# Shaping a nanobody against a single-stranded DNA-binding protein

The target is a single-stranded DNA-binding protein from Alphaproteobacteria.

Target sequence: MINFAKFEVIGNVGAIQASGNVTHLKIASNFRRKNGEEWVDDTNWNRVTIFNERYRKTIAERLRVGDLIFAEGTMRDTSYEREGETVFTTDQIVEKFGILSSNARAD

Starting nanobody, numbered sequentially along its chain: QLQLVESGGGLVQAGGSMRLSCAASGSVEIDVTGWHRQAPGKQRELVAAISRYSTYYDDSVKGRFTISRDNTKNTVYLQMNSLKVEDTAVYYCARWTLRDDEFIDYWGQGTQVTVSS

The two are predicted to dock like this:
């Protein structure tokens, strides 16, 4: 169980999934890693969770797949019931969110 | 309110270097600062950004541009090395801040960078 753990991500939105009172974003962060004597491109995928209704409204109205975003918040262990079984997960709960670049927003 | 002032632009030959500065005035906490550029006839594009723990670079500038900040001067720098003619653009400093759950973008006036062959 992680207490007082924080996360920060800058990356491109790969997916937007809104359901009920929660929105999930899948964020791609590209990096270079050394493979032998060569550098290669690779991608980290990060799933962030938004409960804040003002951010959810902004995301629904403005955010598109491919946009570059900033998110910061708290990592928390959570659980839910699935077919009578408790499933434990680690969530990245967004406390600060912003859209850094969007082709549609640049109009 | 926040004011952003870019400086450091001008004319440079291809292969040369240039350092842009973005000084911010005001008391608003800065979450993310970025450099955008807009070439004639093209859309504005983000080339680099810096937050408390993270940096971002567009693929077209990786390895050539370095973003950094001096928190004591509330200033963000863009070091541009190995400049190419296609880097010619107006460069804008932009700041992203969250106030009362609203996304607020602040922009400087822009500084021209011209790379000659």
């Amino acid at each position: 169980m992680i207490n007082f753990a924080k996360f920060e991500v800058i990356g491109n939105v790969g997916a937007i999934q809104a359901s009920g009172n929660v929105t999930h974003l899948k964020i791609a962060s590209n990096f270079r890693r050394k493979n032998g004597e060569e550098w290669v491109d690779d991608t980290n995928w990060n799933r962030v969770t938004i409960f804040n209704e003002r951010y959810r409204k902004t995301i629904a109205e403005r955010l598109r797949v491919g946009d570059l975003i900033f998110a910061e918040g708290t990592m928390r262990d959570t659980s839910y019931e699935r077919e009578g079984e408790t499933v434990f997960t680690t969530d990245q709960i967004v406390e600060k969110f912003g859209i850094l670049s969007s082709n549609a927003r640049a109009d | 309110q926040l004011q952003l002032v870019e400086s450091g632009g001008g004319l440079v030959q291809a292969g040369g270097s240039m350092r842009l500065s973005c000084a911010a005035s005001g008391s608003v906490e800065i979450d993310v600062t970025g450099w955008h550029r807009q070439a004639p006839g093209k859309q504005r594009e983000l080339v680099a950004a810096i937050s408390r723990y993270s940096t971002y670079y567009d693929d077209s500038v990786k390895g050539r541009f370095t973003i950094s900040r001096d928190n004591t001067k509330n200033t963000v720098y863009l070091q541009m090395n190995s400049l190419k003619v296609e880097d010619t653009a107006v460069y804008y400093c932009a700041r992203w801040t969250l106030r009362d759950d609203e996304f607020i973008d602040y922009w400087g006036q822009g500084t021209q960078v011209t790379v000659s062959s």

Every structure and binding outcome here is a computed prediction, with no laboratory measurement behind it.

## CDR2 and CDR3 along the target's strands

Binder S54 hydrogen-bonds to target E8 and touches I10, while binder L98 rests against target K96 and F97. Does S54->H + L98->W leave predicted binding unaffected?

Result: Yes, essentially, so the starting design remains the incumbent, the best so far. H54 keeps a hydrogen bond to E8 but loses the backbone bond and the I10 contact. W98 adds contact with target F70 and a bond to the F97 backbone, while other contacts slip away. Gains and losses may cancel.

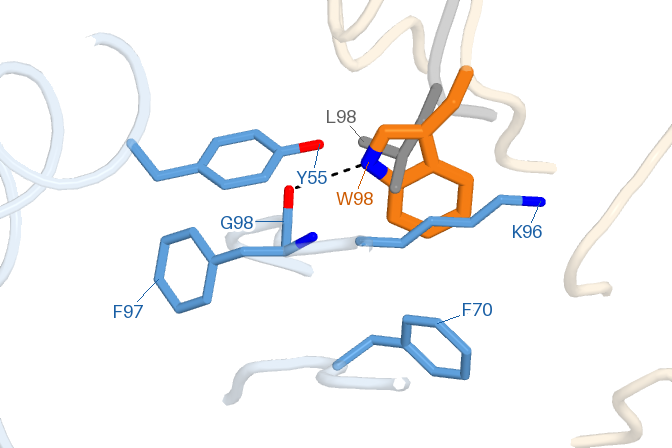
L98->W, with the old side chain in gray, the new one in orange, and target residues including F70, K96 and F97 in blue. Dashes in these pictures mark polar contacts in a single prediction; the text counts only contacts that most of the models share.

Binder F103, in CDR3, lies against target G98. Does F103->Y weaken or strengthen the modelled grip?

Result: It weakens the predicted grip, and the nanobody can no longer be placed reliably. The added hydroxyl may be costly to bury without a hydrogen-bonding partner.

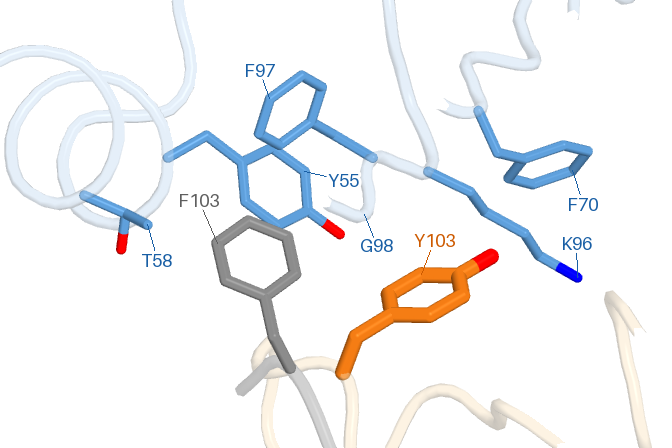
F103->Y, shown with target Y55, F70, F97 and G98.

## CDR1 and the surface around target F70

Binder V32, in CDR1, touches target F70 and L100. Binder Y53, in CDR2, leans on target E8 and shares a backbone hydrogen bond with it. How does V32->D + Y53->N affect the computed bound state?

Result: It is predicted to be greatly destabilised, with no trustworthy binding arrangement. A charged aspartate against two hydrophobic residues is a plausible cause, but the substitutions are not tested separately.

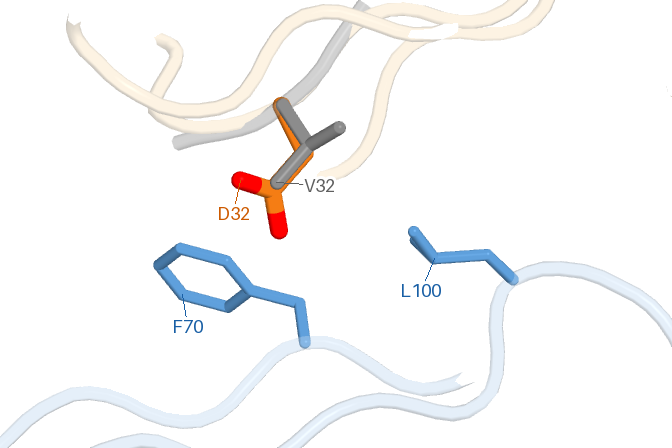
V32->D beside target F70 and L100, with the variant laid onto the earlier design's pose.

The incumbent still has V32 against target F70 and L100, and its F103 against target G98. Is predicted binding unaffected by V32->W + F103->Y?

Result: No, predicted binding drops sharply, and no dependable pose emerges. F103->Y alone does less harm, suggesting that tryptophan adds trouble of its own, perhaps by crowding the space valine occupies.

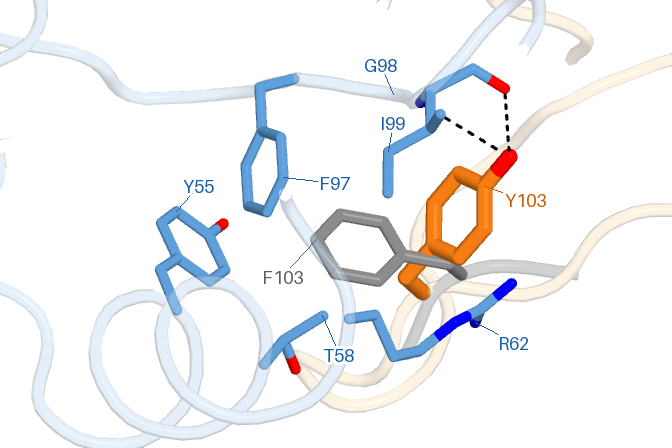
F103->Y from this pair, shown with target Y55, F97, G98 and I99.

## CDR3 between the helix and the strands

Binder D100 makes a backbone hydrogen bond with R54, in a target helix. Does D100->Y loosen or tighten the modelled grip?

Result: Neither, the predicted grip is essentially unchanged, and D100 stays. Y100 only grazes R54, so the lost bond probably contributes little.

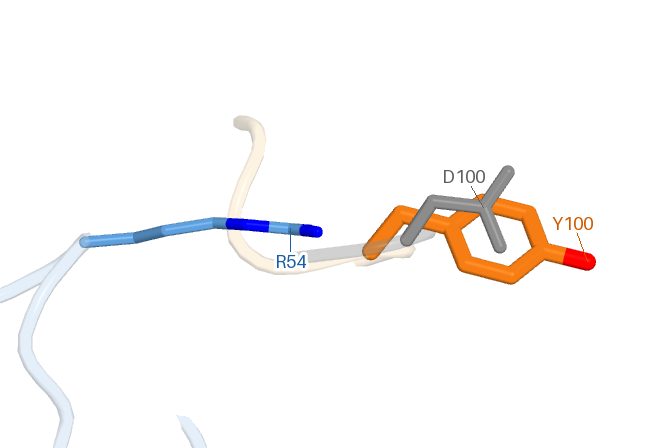
D100->Y beside target R54.

Binder F103 has target G98 as its only steady partner. What does F103->W do to the computed bound state?

Result: It is predicted to be stabilised, and this design becomes the incumbent. W103 covers target F70, G98, I99 and L100 and hydrogen-bonds to the I99 backbone, while binder L98 gains contact with target Y55. Glycine has no side chain, which likely leaves room for a broad ring. Tryptophan also offers an NH donor that phenylalanine lacks.

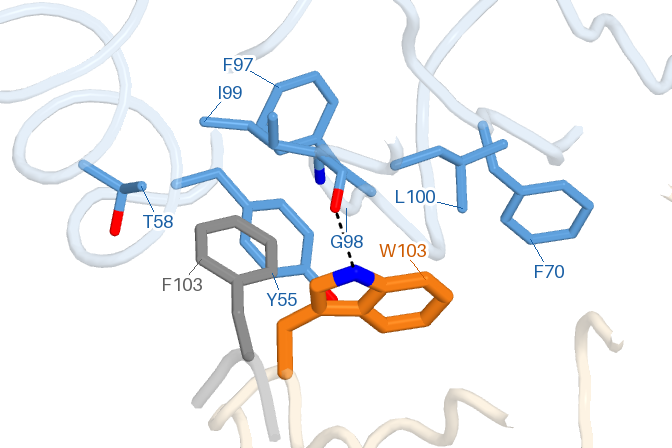
F103->W among target F70, G98, I99 and L100.

Next door, binder E102 only brushes target R54. Does E102->Q leave predicted binding as it is?

Result: Yes, essentially, and the substitution is not kept. Q102 is just as peripheral, suggesting that any attraction between the glutamate and R54 counts for little.

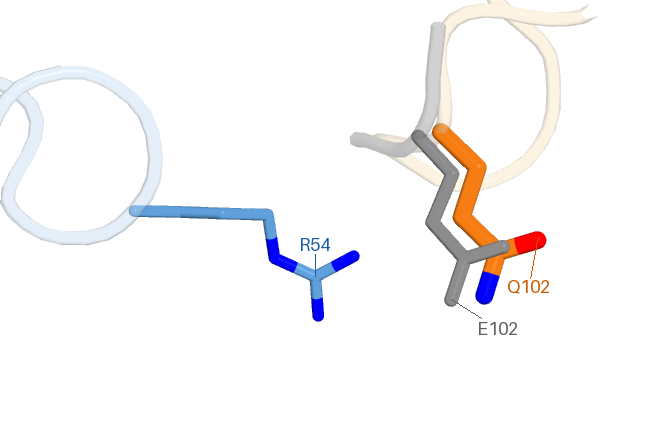
E102->Q near target R54.

Binder W103 spans target F70, G98, I99 and L100 and bonds to the I99 backbone. Does W103->V weaken or strengthen the modelled grip?

Result: It greatly weakens the predicted grip, leaving the nanobody's placement uncertain. Valine is hydrophobic too, but it probably cannot span this surface, and its side chain has no hydrogen bond to offer.

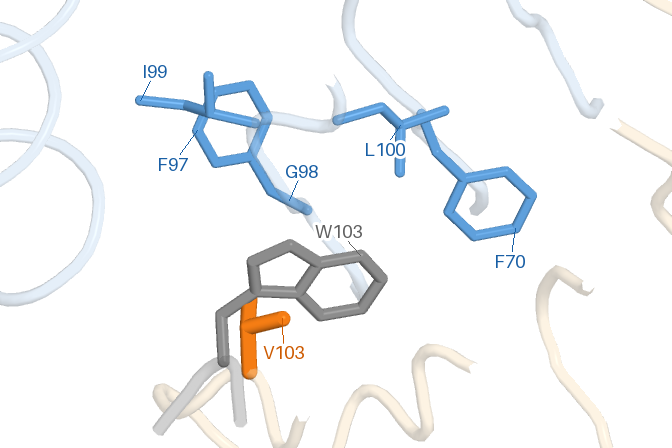
W103->V, shown with target F70, G98, I99 and L100.

## The loops facing target E8 and Y55

Binder S51, in CDR2, hydrogen-bonds to target E8 and touches F70, while binder E102 skims target R54. How does S51->A + E102->V affect the computed bound state?

Result: It is predicted to be stabilised, and both substitutions join the incumbent. A51 keeps the F70 contact without the E8 bond, and V102 hardly reaches R54. Binder D101 now hydrogen-bonds to target N52 and Y55 and rests against the latter. Alanine may suit the aromatic neighbour, or valine may reposition CDR3, but neither can be credited alone.

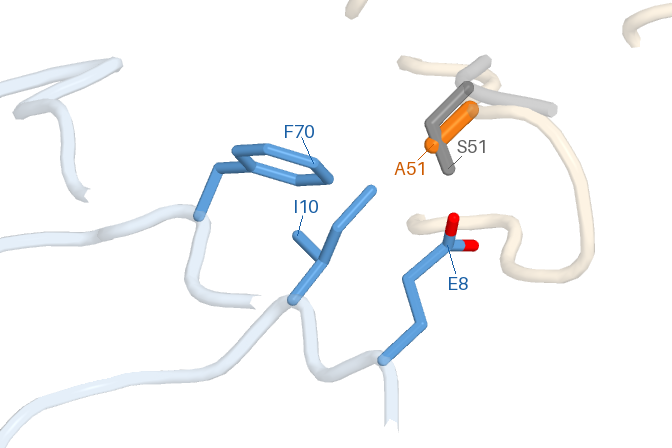
S51->A beside target E8, I10 and F70.

Binder L98 sits against target Y55 and K96. Is predicted binding indifferent to L98->I?

Result: Yes, more or less, so L98 stays. The isoleucine keeps K96 and loses Y55, a contact that appears dispensable.

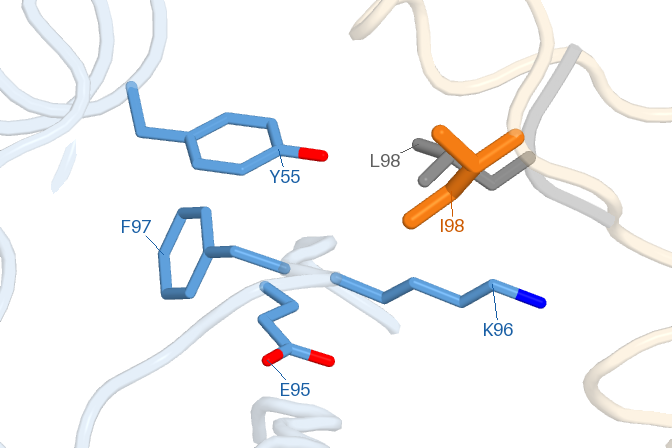
L98->I, shown with target Y55, K96 and F97.

Binder D101 bonds to target N52 and Y55 and touches R54. Binder W103 lies on target F70, G98 and L100 and bonds to the I99 backbone. Does D101->E + W103->S loosen or tighten the modelled grip?

Result: It loosens the predicted grip, and the nanobody shifts. E101 only grazes target Y55 and F97, and S103 finds no steady partner. Some contacts are traded for others, including a new salt bridge from binder E29 to target K96. Losing the large ring is a likely cause, although the lost D101 bonds may matter too.

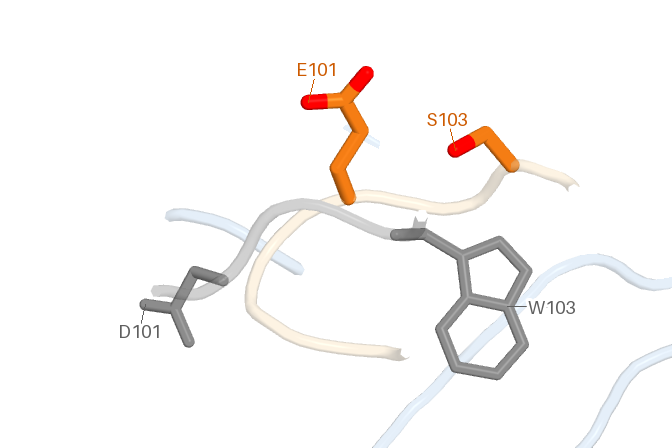
D101->E + W103->S, with the old binder laid onto the new pose and no target residue close enough to draw.

## CDR1 and CDR2 across the strands

Binder V32 still meets target F70 and L100. What does V32->R do to the computed bound state?

Result: It is predicted to be severely destabilised, with no reliable pose. Arginine is long and charged, and both traits probably sit badly on this hydrophobic patch.

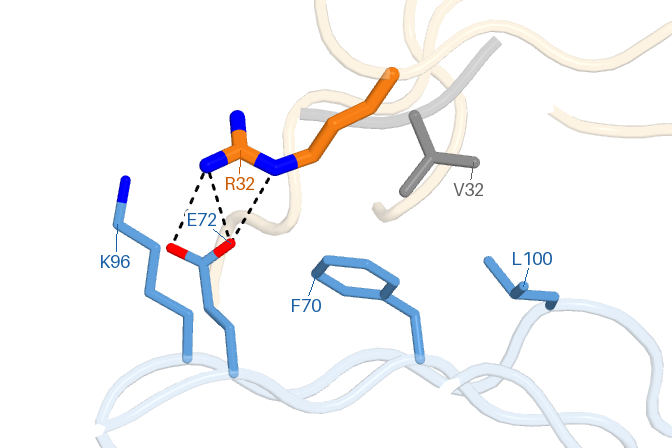
V32->R among target F70, E72, K96 and L100.

Binder Y53 and S54 both touch target E8 and make backbone hydrogen bonds with it. S54 also makes a further bond to E8 and contacts target I10. Does Y53->R + S54->T leave predicted binding unaffected?

Result: Yes, essentially, and the incumbent stands. T54 reproduces the serine's contacts, while R53 loses the packing but keeps the backbone bond. Such bonds depend little on side-chain identity, which may explain the tolerance.

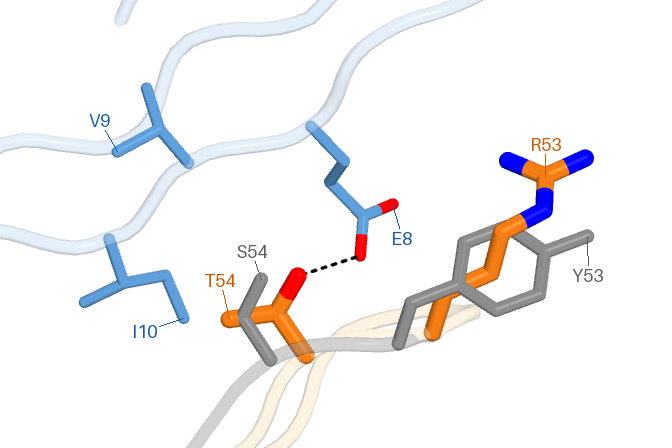
Y53->R + S54->T alongside target E8, V9 and I10.

Back in CDR1, V32 sets its branched side chain against target F70 and L100. Does V32->Y weaken or strengthen the modelled grip?

Result: It weakens the predicted grip drastically, and no convincing complex emerges. Tyrosine is uncharged, so charge cannot explain every loss here. The site seems to need a side chain that is both compact and nonpolar.

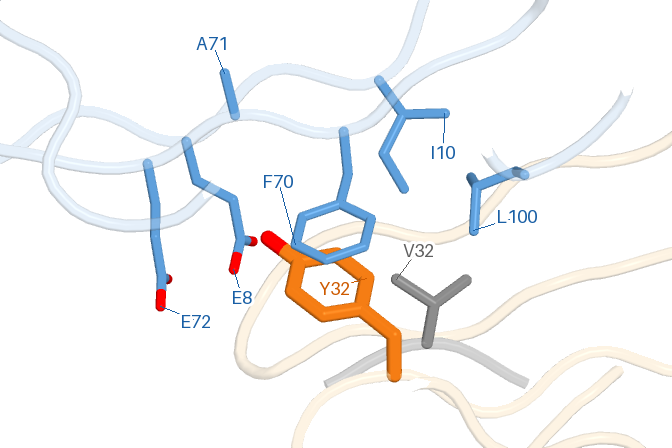
V32->Y, shown with target E8, F70, E72 and L100.

Binder S54 touches target E8 and I10, holding E8 through a backbone hydrogen bond and an additional one. How does S54->A affect the computed bound state?

Result: It is predicted to be essentially unaltered, and S54 stays. A54 retains the packing and the backbone bond, so the serine hydroxyl appears optional.

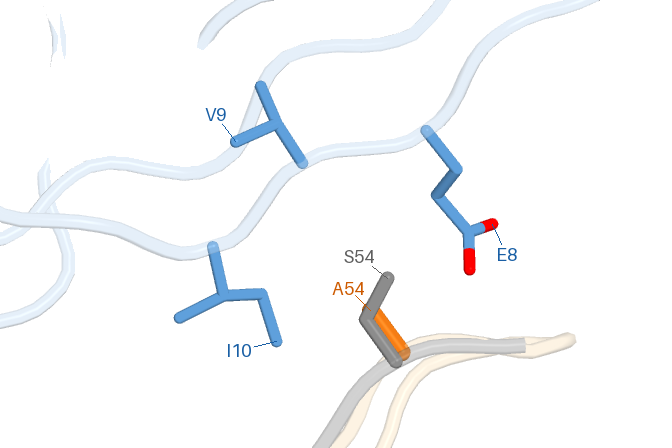
S54->A beside target E8, V9 and I10.

Binder D31, in CDR1, touches target F70 and forms a salt bridge with K96, but also lies near the target's negatively charged E72. Is predicted binding unaffected by D31->I?

Result: No, predicted binding rises, and this design becomes the incumbent. I31 rests on F70 and gives up the salt bridge, while binder L98 loses contact with target Y55. Relief from E72 repulsion and a more hydrophobic partner for F70 probably outweigh those losses.

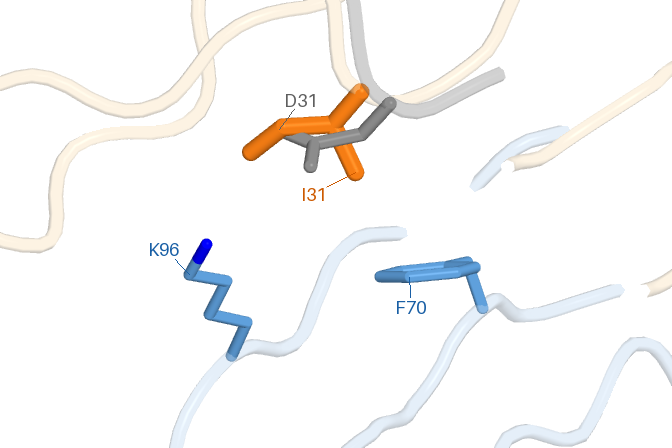
D31->I beside target F70 and K96.

## The interface as a whole

The best design carries D31->I + S51->A + E102->V + F103->W. Its predicted binding is far better than that of the start, although confidence in the modelled interface is moderate.

Its sequence: QLQLVESGGGLVQAGGSMRLSCAASGSVEIIVTGWHRQAPGKQRELVAAIARYSTYYDDSVKGRFTISRDNTKNTVYLQMNSLKVEDTAVYYCARWTLRDDVWIDYWGQGTQVTVSS

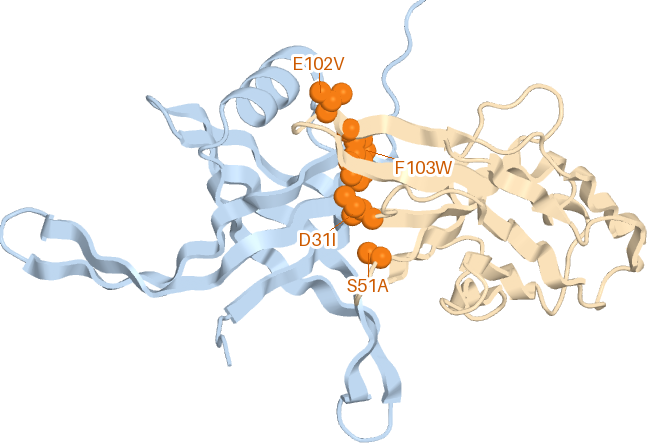
The whole final complex, with the target in pale blue, the binder in pale orange, and side chains that differ from the start as orange spheres.

The predictions favor hydrophobic cover for the target's strands around F70, G98 and L100. On the binder, that means tryptophan at 103, with its broad ring and bond to the target I99 backbone, compact valine at 32, and isoleucine over aspartate at 31. Alanine at 51 and valine at 102 are favored as a pair.

Around this core, binder D101 bonds to target N52 and Y55, and CDR2 holds target E8 through backbone hydrogen bonds. Binder E29, L46, Y56 and W96 also make contact, but their preferences are untested. Binder positions 53, 54, 98 and 100 tolerate the substitutions tried, without clear gain. The changes to avoid, by these predictions, are charge or bulk at 32, and tyrosine or a small side chain at 103.